The nanobody described here covers a surface made mostly of loops, with adjoining helix and strand residues, on an Ada DNA repair metal-binding domain-containing protein from Pontibacterium.

Target sequence, which may be a single domain: MPSIQEMREAVKKRDASMDGLFFYGVVTTGIVCKPSCSSRSAKPENLRFFADMEAASIVGFRPCKRCQPA

Starting nanobody: QVQLQESGGGLVQAGGSLRLSCAASGRTSSLIAMGWFRQAPGKEREFVAAVFWVDGEAYYADSVKGRFTISRDNAKNTVFLQMNSLKPEDTAVYYCAGKDEPGNIVREEDYAYWGKGTQVTVSS

Computed backbone of the complex, before any changes:
């Protein structure tokens, strides 16, 4: 996975070149997304990062219906 | 089913510290998260902190960040809330809560299991 700083920047920019390199979960919604997701921005402090969708699912996040990261 | 029992509440002067404990028993393997909520007199119960059960990652309400630390002891199925730099505004009944469904960890309606609460009183 990229560094925490790189992942936060990719999410802020909705950087599609990072899709598949990591996924992010939003703590305040319980939803996991890919970096390019068009959903509304979350605060950086509300993000958790995962190498794959299985890791996110085990922890308790559900896949985003908008970006369909699975 | 999961049963939760809090301890460690009490009276403390502003600037002081307290450590709350919550022991979980029963089907603890079904937990997604455990957390703390608090309710001051005449106010709605509000989120304080939670820990993801599987990996121990923590999340905090903005009002307690930097002052409170939530942690988990896997061996004892126990969650702790270390409360430092306490303020009179922290006075409340503190409830331990457990969540066994995926989703939002800050929403109290999503938590299925609740302790009886422990009083924390911070005097000025």
């Amino acid at each position: 996975m990229p560094s925490i700083q790189e992942m936060r920047e990719a999410v802020k920019k909705r950087d599609a070149s990072m899709d598949g390199l990591f996924f992010y979960g939003v703590v305040t919604t319980g939803i996991v997304c890919k970096p390019s997701c068009s959903s509304r921005s979350a605060k950086p402090e509300n993000l958790r990062f995962f190498a794959d969708m299985e890791a996110a699912s085990i922890v308790g996040f559900r896949p985003c219906k908008r970006c369909q990261p699975a | 089913q999961v049963q939760l029992q809090e301890s460690g509440g009490g009276l403390v002067q502003a600037g002081g510290s307290l450590r709350l404990s919550c022991a979980a028993s029963g089907r603890t393997s079904s937990l997604i998260a455990m957390g703390w909520f608090r309710q001051a007199p005449g106010k709605e119960r509000e989120f304080v902190a939670a820990v993801f059960w599987v990996d121990g990652e923590a999340y905090y309400a903005d009002s307690v960040k930097g002052r409170f630390t939530i942690s988990r002891d896997n061996a004892k199925n126990t969650v702790f809330l270390q409360m430092n730099s306490l303020k009179p505004e922290d006075t409340a009944v503190y409830y331990c809560a457990g969540k066994d469904e995926p989703g939002n960890i800050v929403r109290e309606e999503d938590y299925a299991y609740w302790g009886k609460g422990t009083q924390v009183t911070v005097s000025s």

On the target, the site comprises Val27 to Gly30, Glu45, Asn46, Arg48 and Ile58 to Arg62. Numbering is sequential along each chain and follows no antibody scheme. All structures and binding outcomes are computed rather than measured, and reflect how a predictive model rates each interface. Each candidate is made from the running best, initially the starting nanobody.

## Candidate 1: Y59F+N104H

In CDR2, Tyr59 rests against target Val27, Thr28 and Asn46 and hydrogen-bonds to Asn46. In CDR3, Asn104 contacts target Thr28 and Thr29 and hydrogen-bonds to the Thr28 backbone. Applied to the running best, Y59F+N104H is predicted to disfavor binding strongly. The variant cannot be placed reliably on the target. Both hydrogen bonds may suffer, but the two effects cannot be separated.

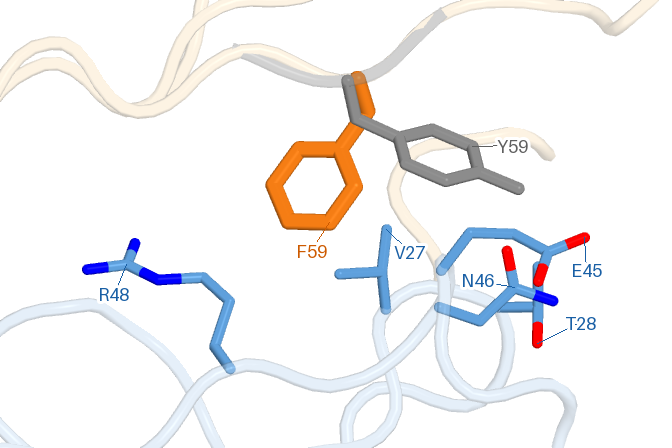
Y59F overlaid on the earlier pose, with the old side chain gray, the new one orange and target residues, including Val27, Thr28 and Asn46, blue. Throughout, dashed lines are the polar contacts of just the one model drawn; a bond that most other predictions lack is treated as absent in the text.

## Candidate 2: I32L

Ile32 in CDR1 lies against target Gly60. After I32L, the predicted affinity is about the same. Leucine only grazes target Ile58, Val59 and Gly60, which suggests that close packing here contributes little. The starting design is kept.

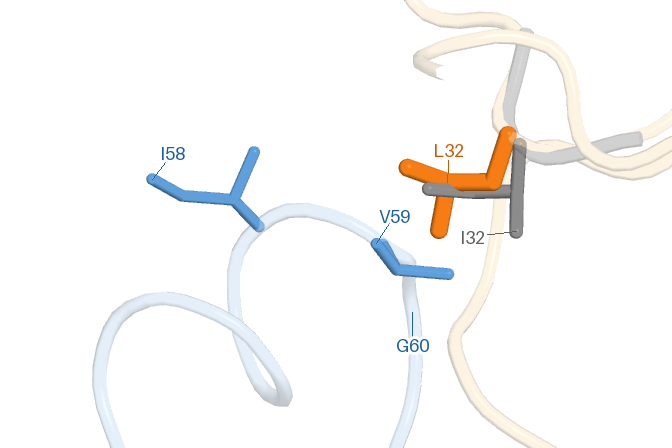
I32L beside target Ile58, Val59 and Gly60.

## Candidate 3: G103F+N104K

Binder Gly103 forms a main-chain hydrogen bond with target Gly60, and its neighbor Asn104 bonds to the backbone of target Thr28. According to the structural model, G103F+N104K greatly decreases binding. No dependable binding geometry emerges. Larger side chains may keep CDR3 from approaching the target backbone, although neither change is isolated.

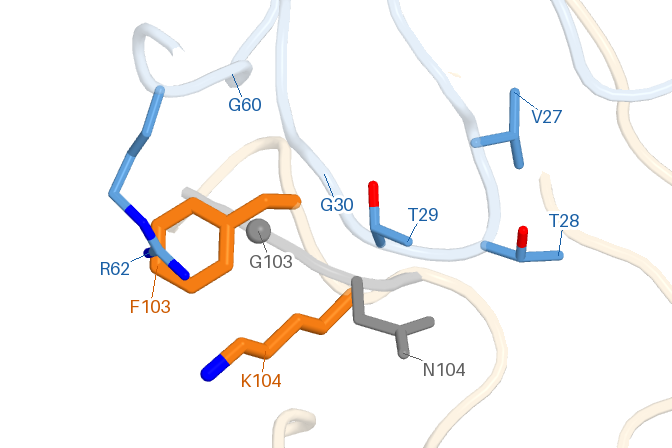
G103F+N104K overlaid on the earlier pose, near target Thr28, Thr29, Gly30 and Gly60.

## Candidate 4: D55V+Y59R

Binder Asp55 forms a salt bridge with target Arg48, while binder Tyr59 covers target Val27, Thr28 and Asn46. Of the running best and the D55V+Y59R variant, the better predicted binder is the running best, by far. The variant's placement is uncertain. Removing an acid and adding a base plausibly makes CDR2 a poorer partner for the positive Arg48, though losing the aromatic ring could also matter.

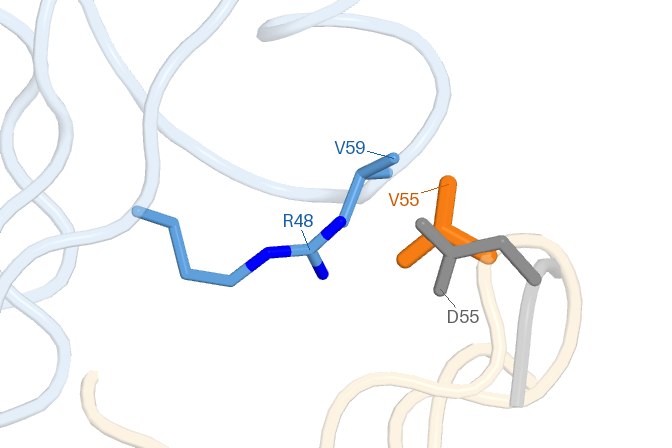
D55V overlaid on the earlier pose, beside target Arg48 and Val59.

## Candidate 5: P102H

Pro102 in CDR3 sits against target Gly60. With P102H, modelled binding improves, and the variant becomes the running best. Histidine contacts target Ser57, Gly60 and Arg62, hydrogen-bonding to the Ser57 backbone and, through its own backbone, to Arg62. This wider reach probably outweighs the loss of packing between binder Asn104 and target Thr28.

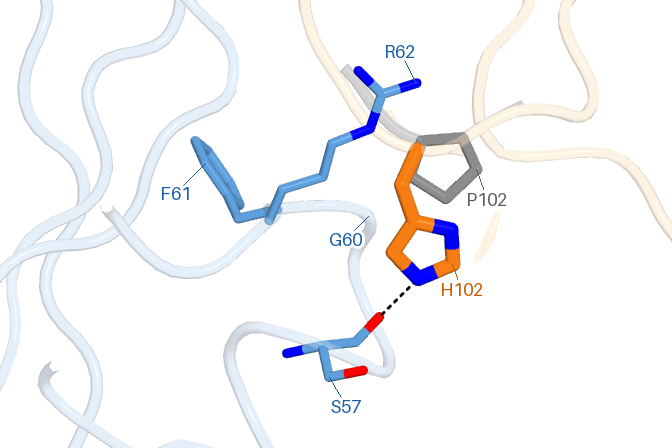
P102H with target Ser57, Gly60, Phe61 and Arg62.

## Candidate 6: N104D

Binder Asn104 now touches target Thr29 and still bonds to the Thr28 backbone. Applied to the running best, N104D is expected to disfavor binding strongly. The model finds no convincing arrangement for the complex. Aspartate has nearly the shape of asparagine, so its charge or its lack of a side-chain hydrogen-bond donor is the likely cause.

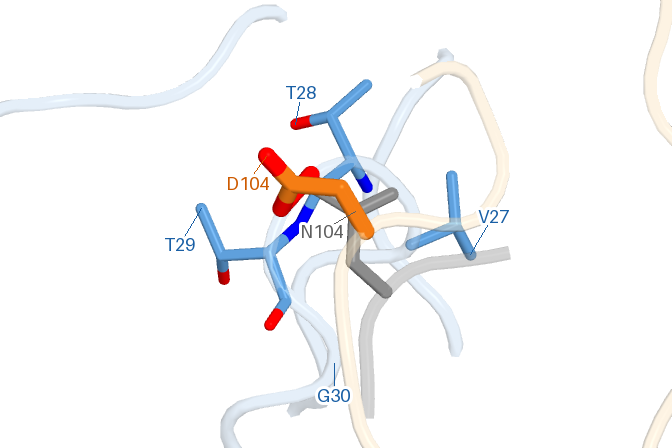
N104D beside target Val27 to Gly30.

## Candidate 7: I32L+H102L

Binder Ile32 touches target Gly60, and binder His102 engages target Ser57, Gly60 and Arg62. After I32L+H102L, the computed affinity is much lower. New contacts cannot be assigned with confidence. Because I32L alone is neutral in the starting design, suspicion falls on Leu102, which has neither the polar groups of histidine nor the rigidity of proline. A joint effect remains possible.

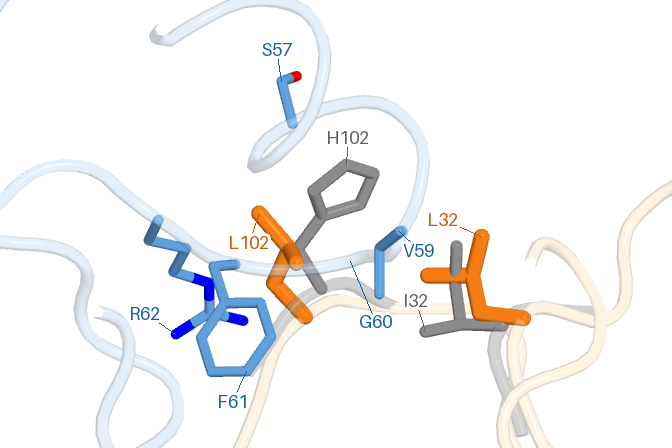
I32L+H102L overlaid on the earlier pose, near target Ser57, Gly60 and Arg62.

## Candidate 8: G103Y

Binder Gly103 pairs its backbone with that of target Gly60. According to the structural model, G103Y sharply decreases binding. No reliable pose results. The close approach of the chains probably leaves little room for a ring, or requires a loop conformation that glycine adopts more easily.

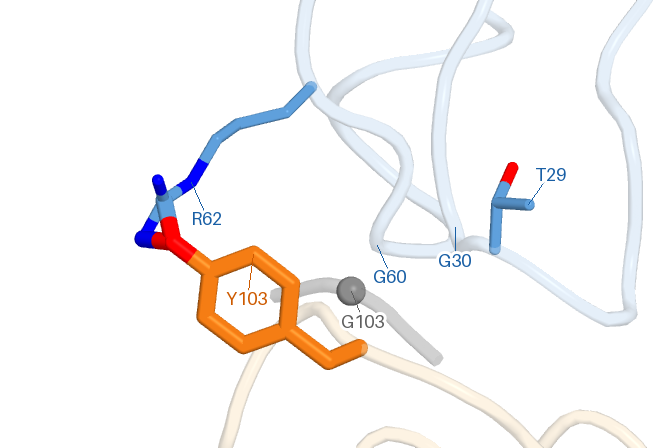
G103Y among target Thr29, Gly30, Gly60 and Arg62.

## Candidate 9: Y59K

Binder Tyr59 lies over target Val27 and Thr28 and hydrogen-bonds to Asn46. Between the running best and the Y59K variant, the prediction heavily favors the running best. The variant has no well-defined position on the target. A flexible, charged lysine is presumably a poor substitute for the broad packing face of tyrosine.

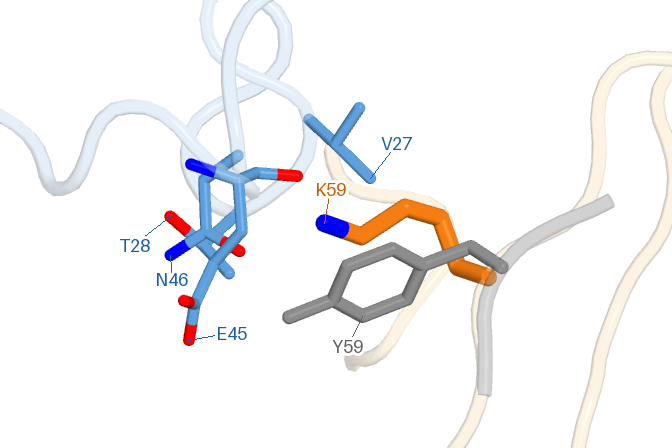
Y59K overlaid on the earlier pose, with target Val27, Thr28, Glu45 and Asn46.

## Candidate 10: V54A+Y59R

Binder Val54 touches Ile58 in the target helix, and binder Tyr59 meets target Val27, Thr28 and Asn46. With V54A+Y59R, modelled binding worsens markedly. The geometry is again unresolved. The result fits a poor tolerance for positive charge in place of the tyrosine, but the smaller alanine may contribute.

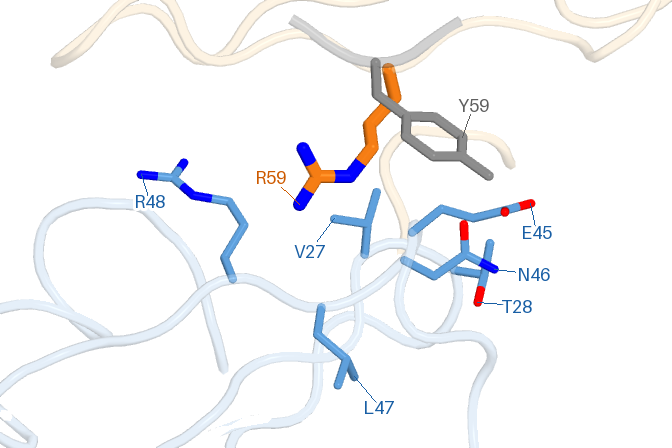
Y59R overlaid on the earlier pose, near target Val27, Thr28, Asn46 and Arg48.

## Candidate 11: V106T

Val106 in CDR3 rests on target Thr28. Applied to the running best, V106T is predicted to disfavor binding strongly. Threonine hardly reaches Thr28, although binder Asn104 regains packing against that residue. Since the change swaps a methyl group for a hydroxyl at similar size, the position appears to need a nonpolar surface.

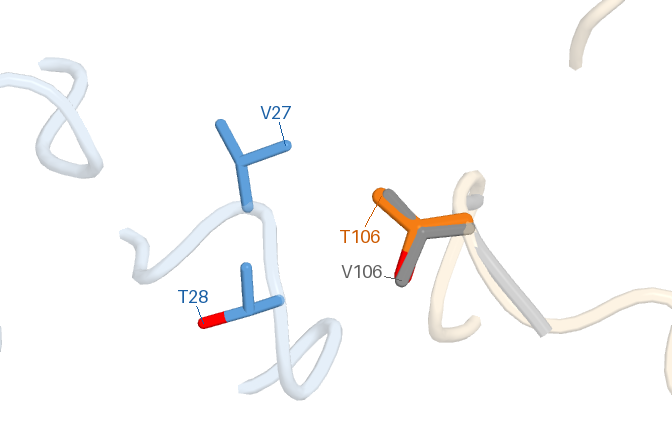
V106T beside target Val27 and Thr28.

## Candidate 12: N104F

Binder Asn104 bonds to the backbone of target Thr28 and leans on Thr29. After N104F, the expected affinity is far lower. The complex is too uncertain to interpret. Phenylalanine is bulkier and has no side-chain hydrogen-bonding group, and either property could spoil the fit against this loop.

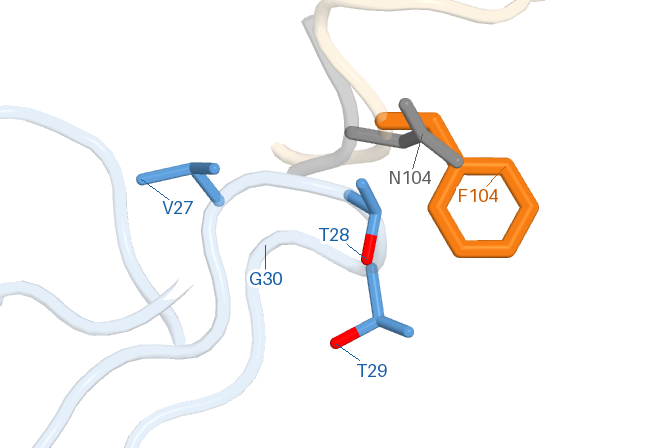
N104F with target Val27 to Gly30.

## Candidate 13: E57V+V106F

Binder Glu57 lies against target Arg48, and binder Val106 against target Thr28. According to the structural model, E57V+V106F increases binding, and both changes join His102 in the running best.

Binder Val57 keeps the Arg48 contact, while Phe106 spans target Val27 and Thr28. Binder Gly103 gains main-chain hydrogen bonds with target Thr29 and Gly30, and binder His102 reaches target Gly30 while losing its bond to Ser57. Binder Tyr59 parts from target Asn46. Broader nonpolar coverage and a reseated CDR3 may explain the gain, but neither change can be credited alone.

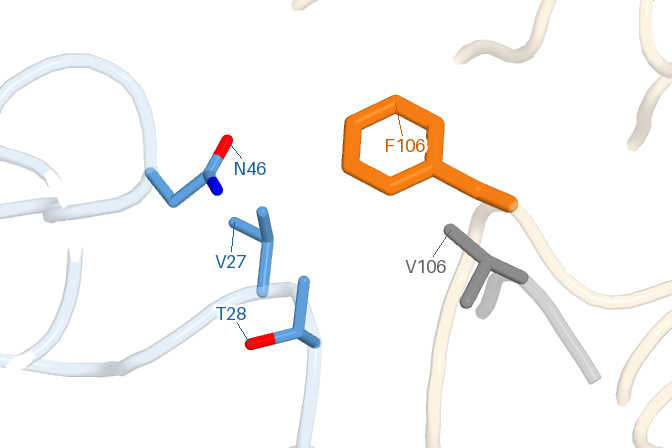
V106F near target Val27, Thr28 and Asn46.

## Candidate 14: N104D

In the new running best, binder Asn104 packs against target Thr28. Of this design and its N104D variant, the better predicted binder is the running best, by a wide margin. Aspartate still touches Thr28, but binder Phe52 loses contact with target Val59, and binder Gly103 loses its bond to target Gly30. The charge may unsettle the surrounding interface, so the cost probably goes beyond a missing donor.

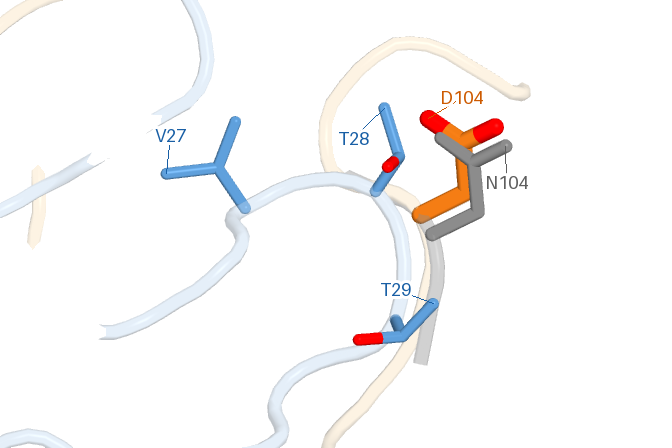
N104D beside target Val27, Thr28 and Thr29.

## Candidate 15: H102P

Binder His102 now contacts target Gly30 and Arg62, and H102P restores the starting residue. With this change, modelled binding improves, and proline is carried forward. It touches the same residues, while binder Gly103 gives up its bond to target Thr29, so the contacts do not explain the gain. Possibly, once histidine no longer bonds to target Ser57, stiffening the loop with proline is worth more.

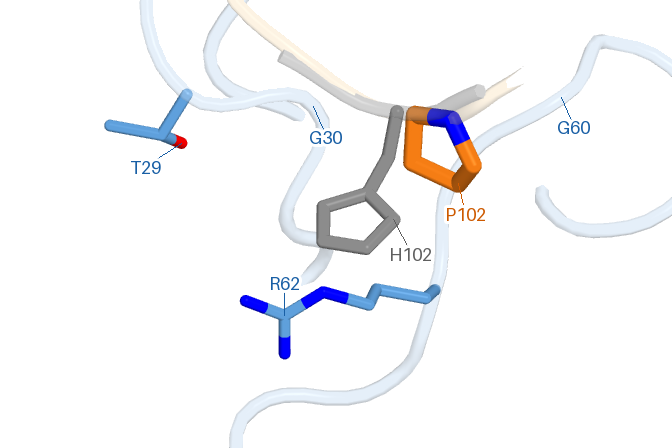
H102P with target Thr29, Gly30, Gly60 and Arg62.

## Candidate 16: V54R

Binder Val54 sits against target Ile58. Applied to the running best, V54R is predicted to be roughly binding-neutral, and it is not adopted. Arginine preserves the Ile58 contact, and binder Gly103 recovers its bond to target Thr29. The aliphatic part of arginine may stand in for valine while the charge stays in solvent.

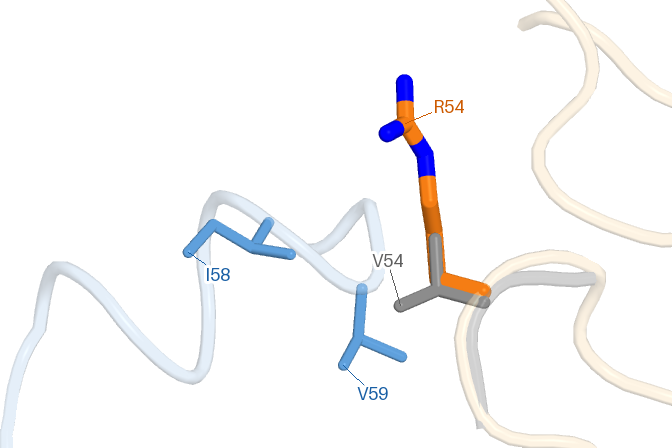
V54R beside target Ile58 and Val59.

## Candidate 17: N104R

In the running best, binder Asn104 both touches target Thr28 and hydrogen-bonds to its backbone. After N104R, the computed affinity is much lower. Arginine lies on target Thr29 instead, binder Pro102 and Gly103 shift from target Gly30 to Gly60, and binder Phe52 loses target Val27. The long side chain appears to push CDR3 out of its favored seating.

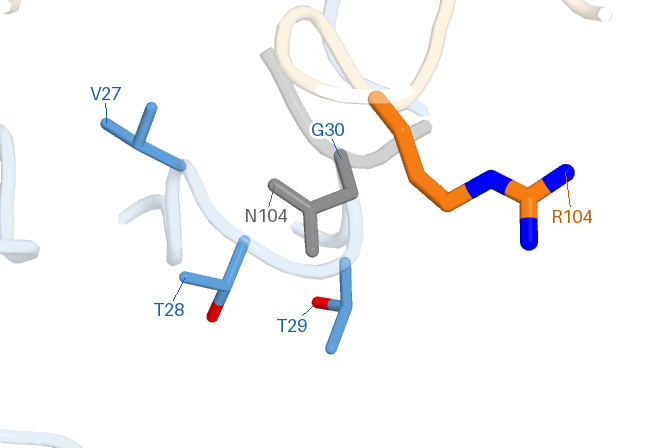
N104R near target Val27 to Gly30.

## Candidate 18: N104Y

Binder Asn104 has the same packing and backbone bond with target Thr28. According to the structural model, N104Y greatly decreases binding. No trustworthy pose is obtained. As with phenylalanine, the ring is probably too large, and a hydroxyl at its tip seems unable to replace the short amide.

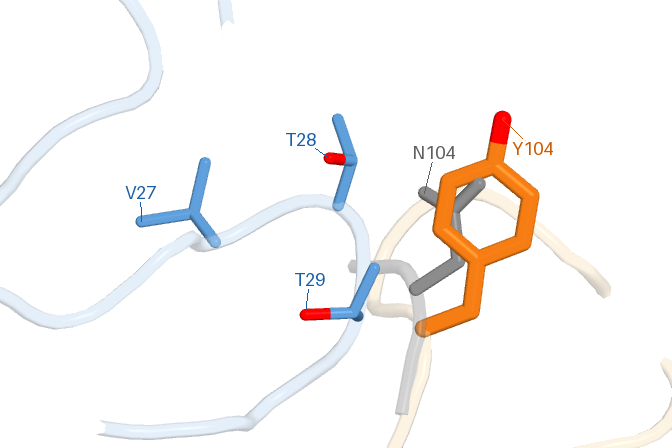
N104Y beside target Val27, Thr28 and Thr29.

## The resulting design

The overall best is candidate 15, which differs from the start by E57V+V106F and is predicted to bind far better, with a confidently modelled interface.

Final nanobody: QVQLQESGGGLVQAGGSLRLSCAASGRTSSLIAMGWFRQAPGKEREFVAAVFWVDGVAYYADSVKGRFTISRDNAKNTVFLQMNSLKPEDTAVYYCAGKDEPGNIFREEDYAYWGKGTQVTVSS

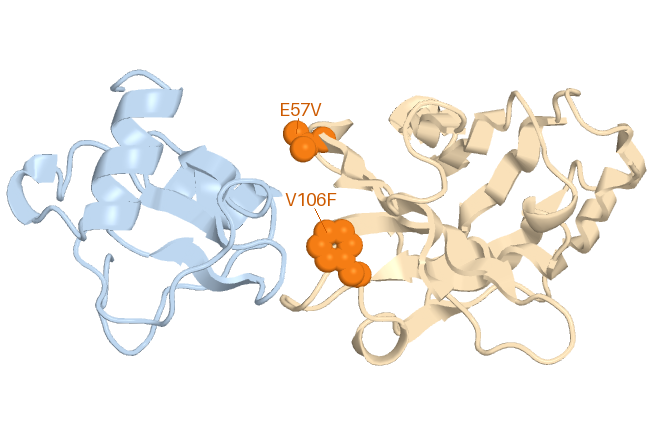
The final complex, with the target pale blue, the binder pale orange and the side chains changed by E57V+V106F as orange spheres.

## What the target wants

The predictions favor a CDR3 that fits closely along target Val27 to Gly30. In the final design, binder Gly103 and Ile105 form main-chain hydrogen bonds with target Gly30 and Val27, respectively, and binder Asn104 bonds to the backbone of target Thr28. Glycine at binder position 103 and a small, neutral amide at 104 are preferred over every alternative tried. Position 106 favors a nonpolar side chain, with phenylalanine doing well alongside binder Val57. The preference at 102 depends on context: histidine where it reaches target Ser57, and proline in the final setting.

In CDR2, the favored design keeps Tyr59 against target Val27 and Arg48, and Asp55 in a salt bridge with that arginine, although the acid is never tested alone. Binder Phe52 spans target Val27, Arg48, Val59 and Phe61 and looks central, but like Ile105 it is never varied. Binder positions 32 and 54 each tolerate the one substitution tested alone.

In the binder, the predictions argue against aromatic bulk at 103, charged or large residues at 104, polar threonine at 106 and a basic side chain in place of Tyr59.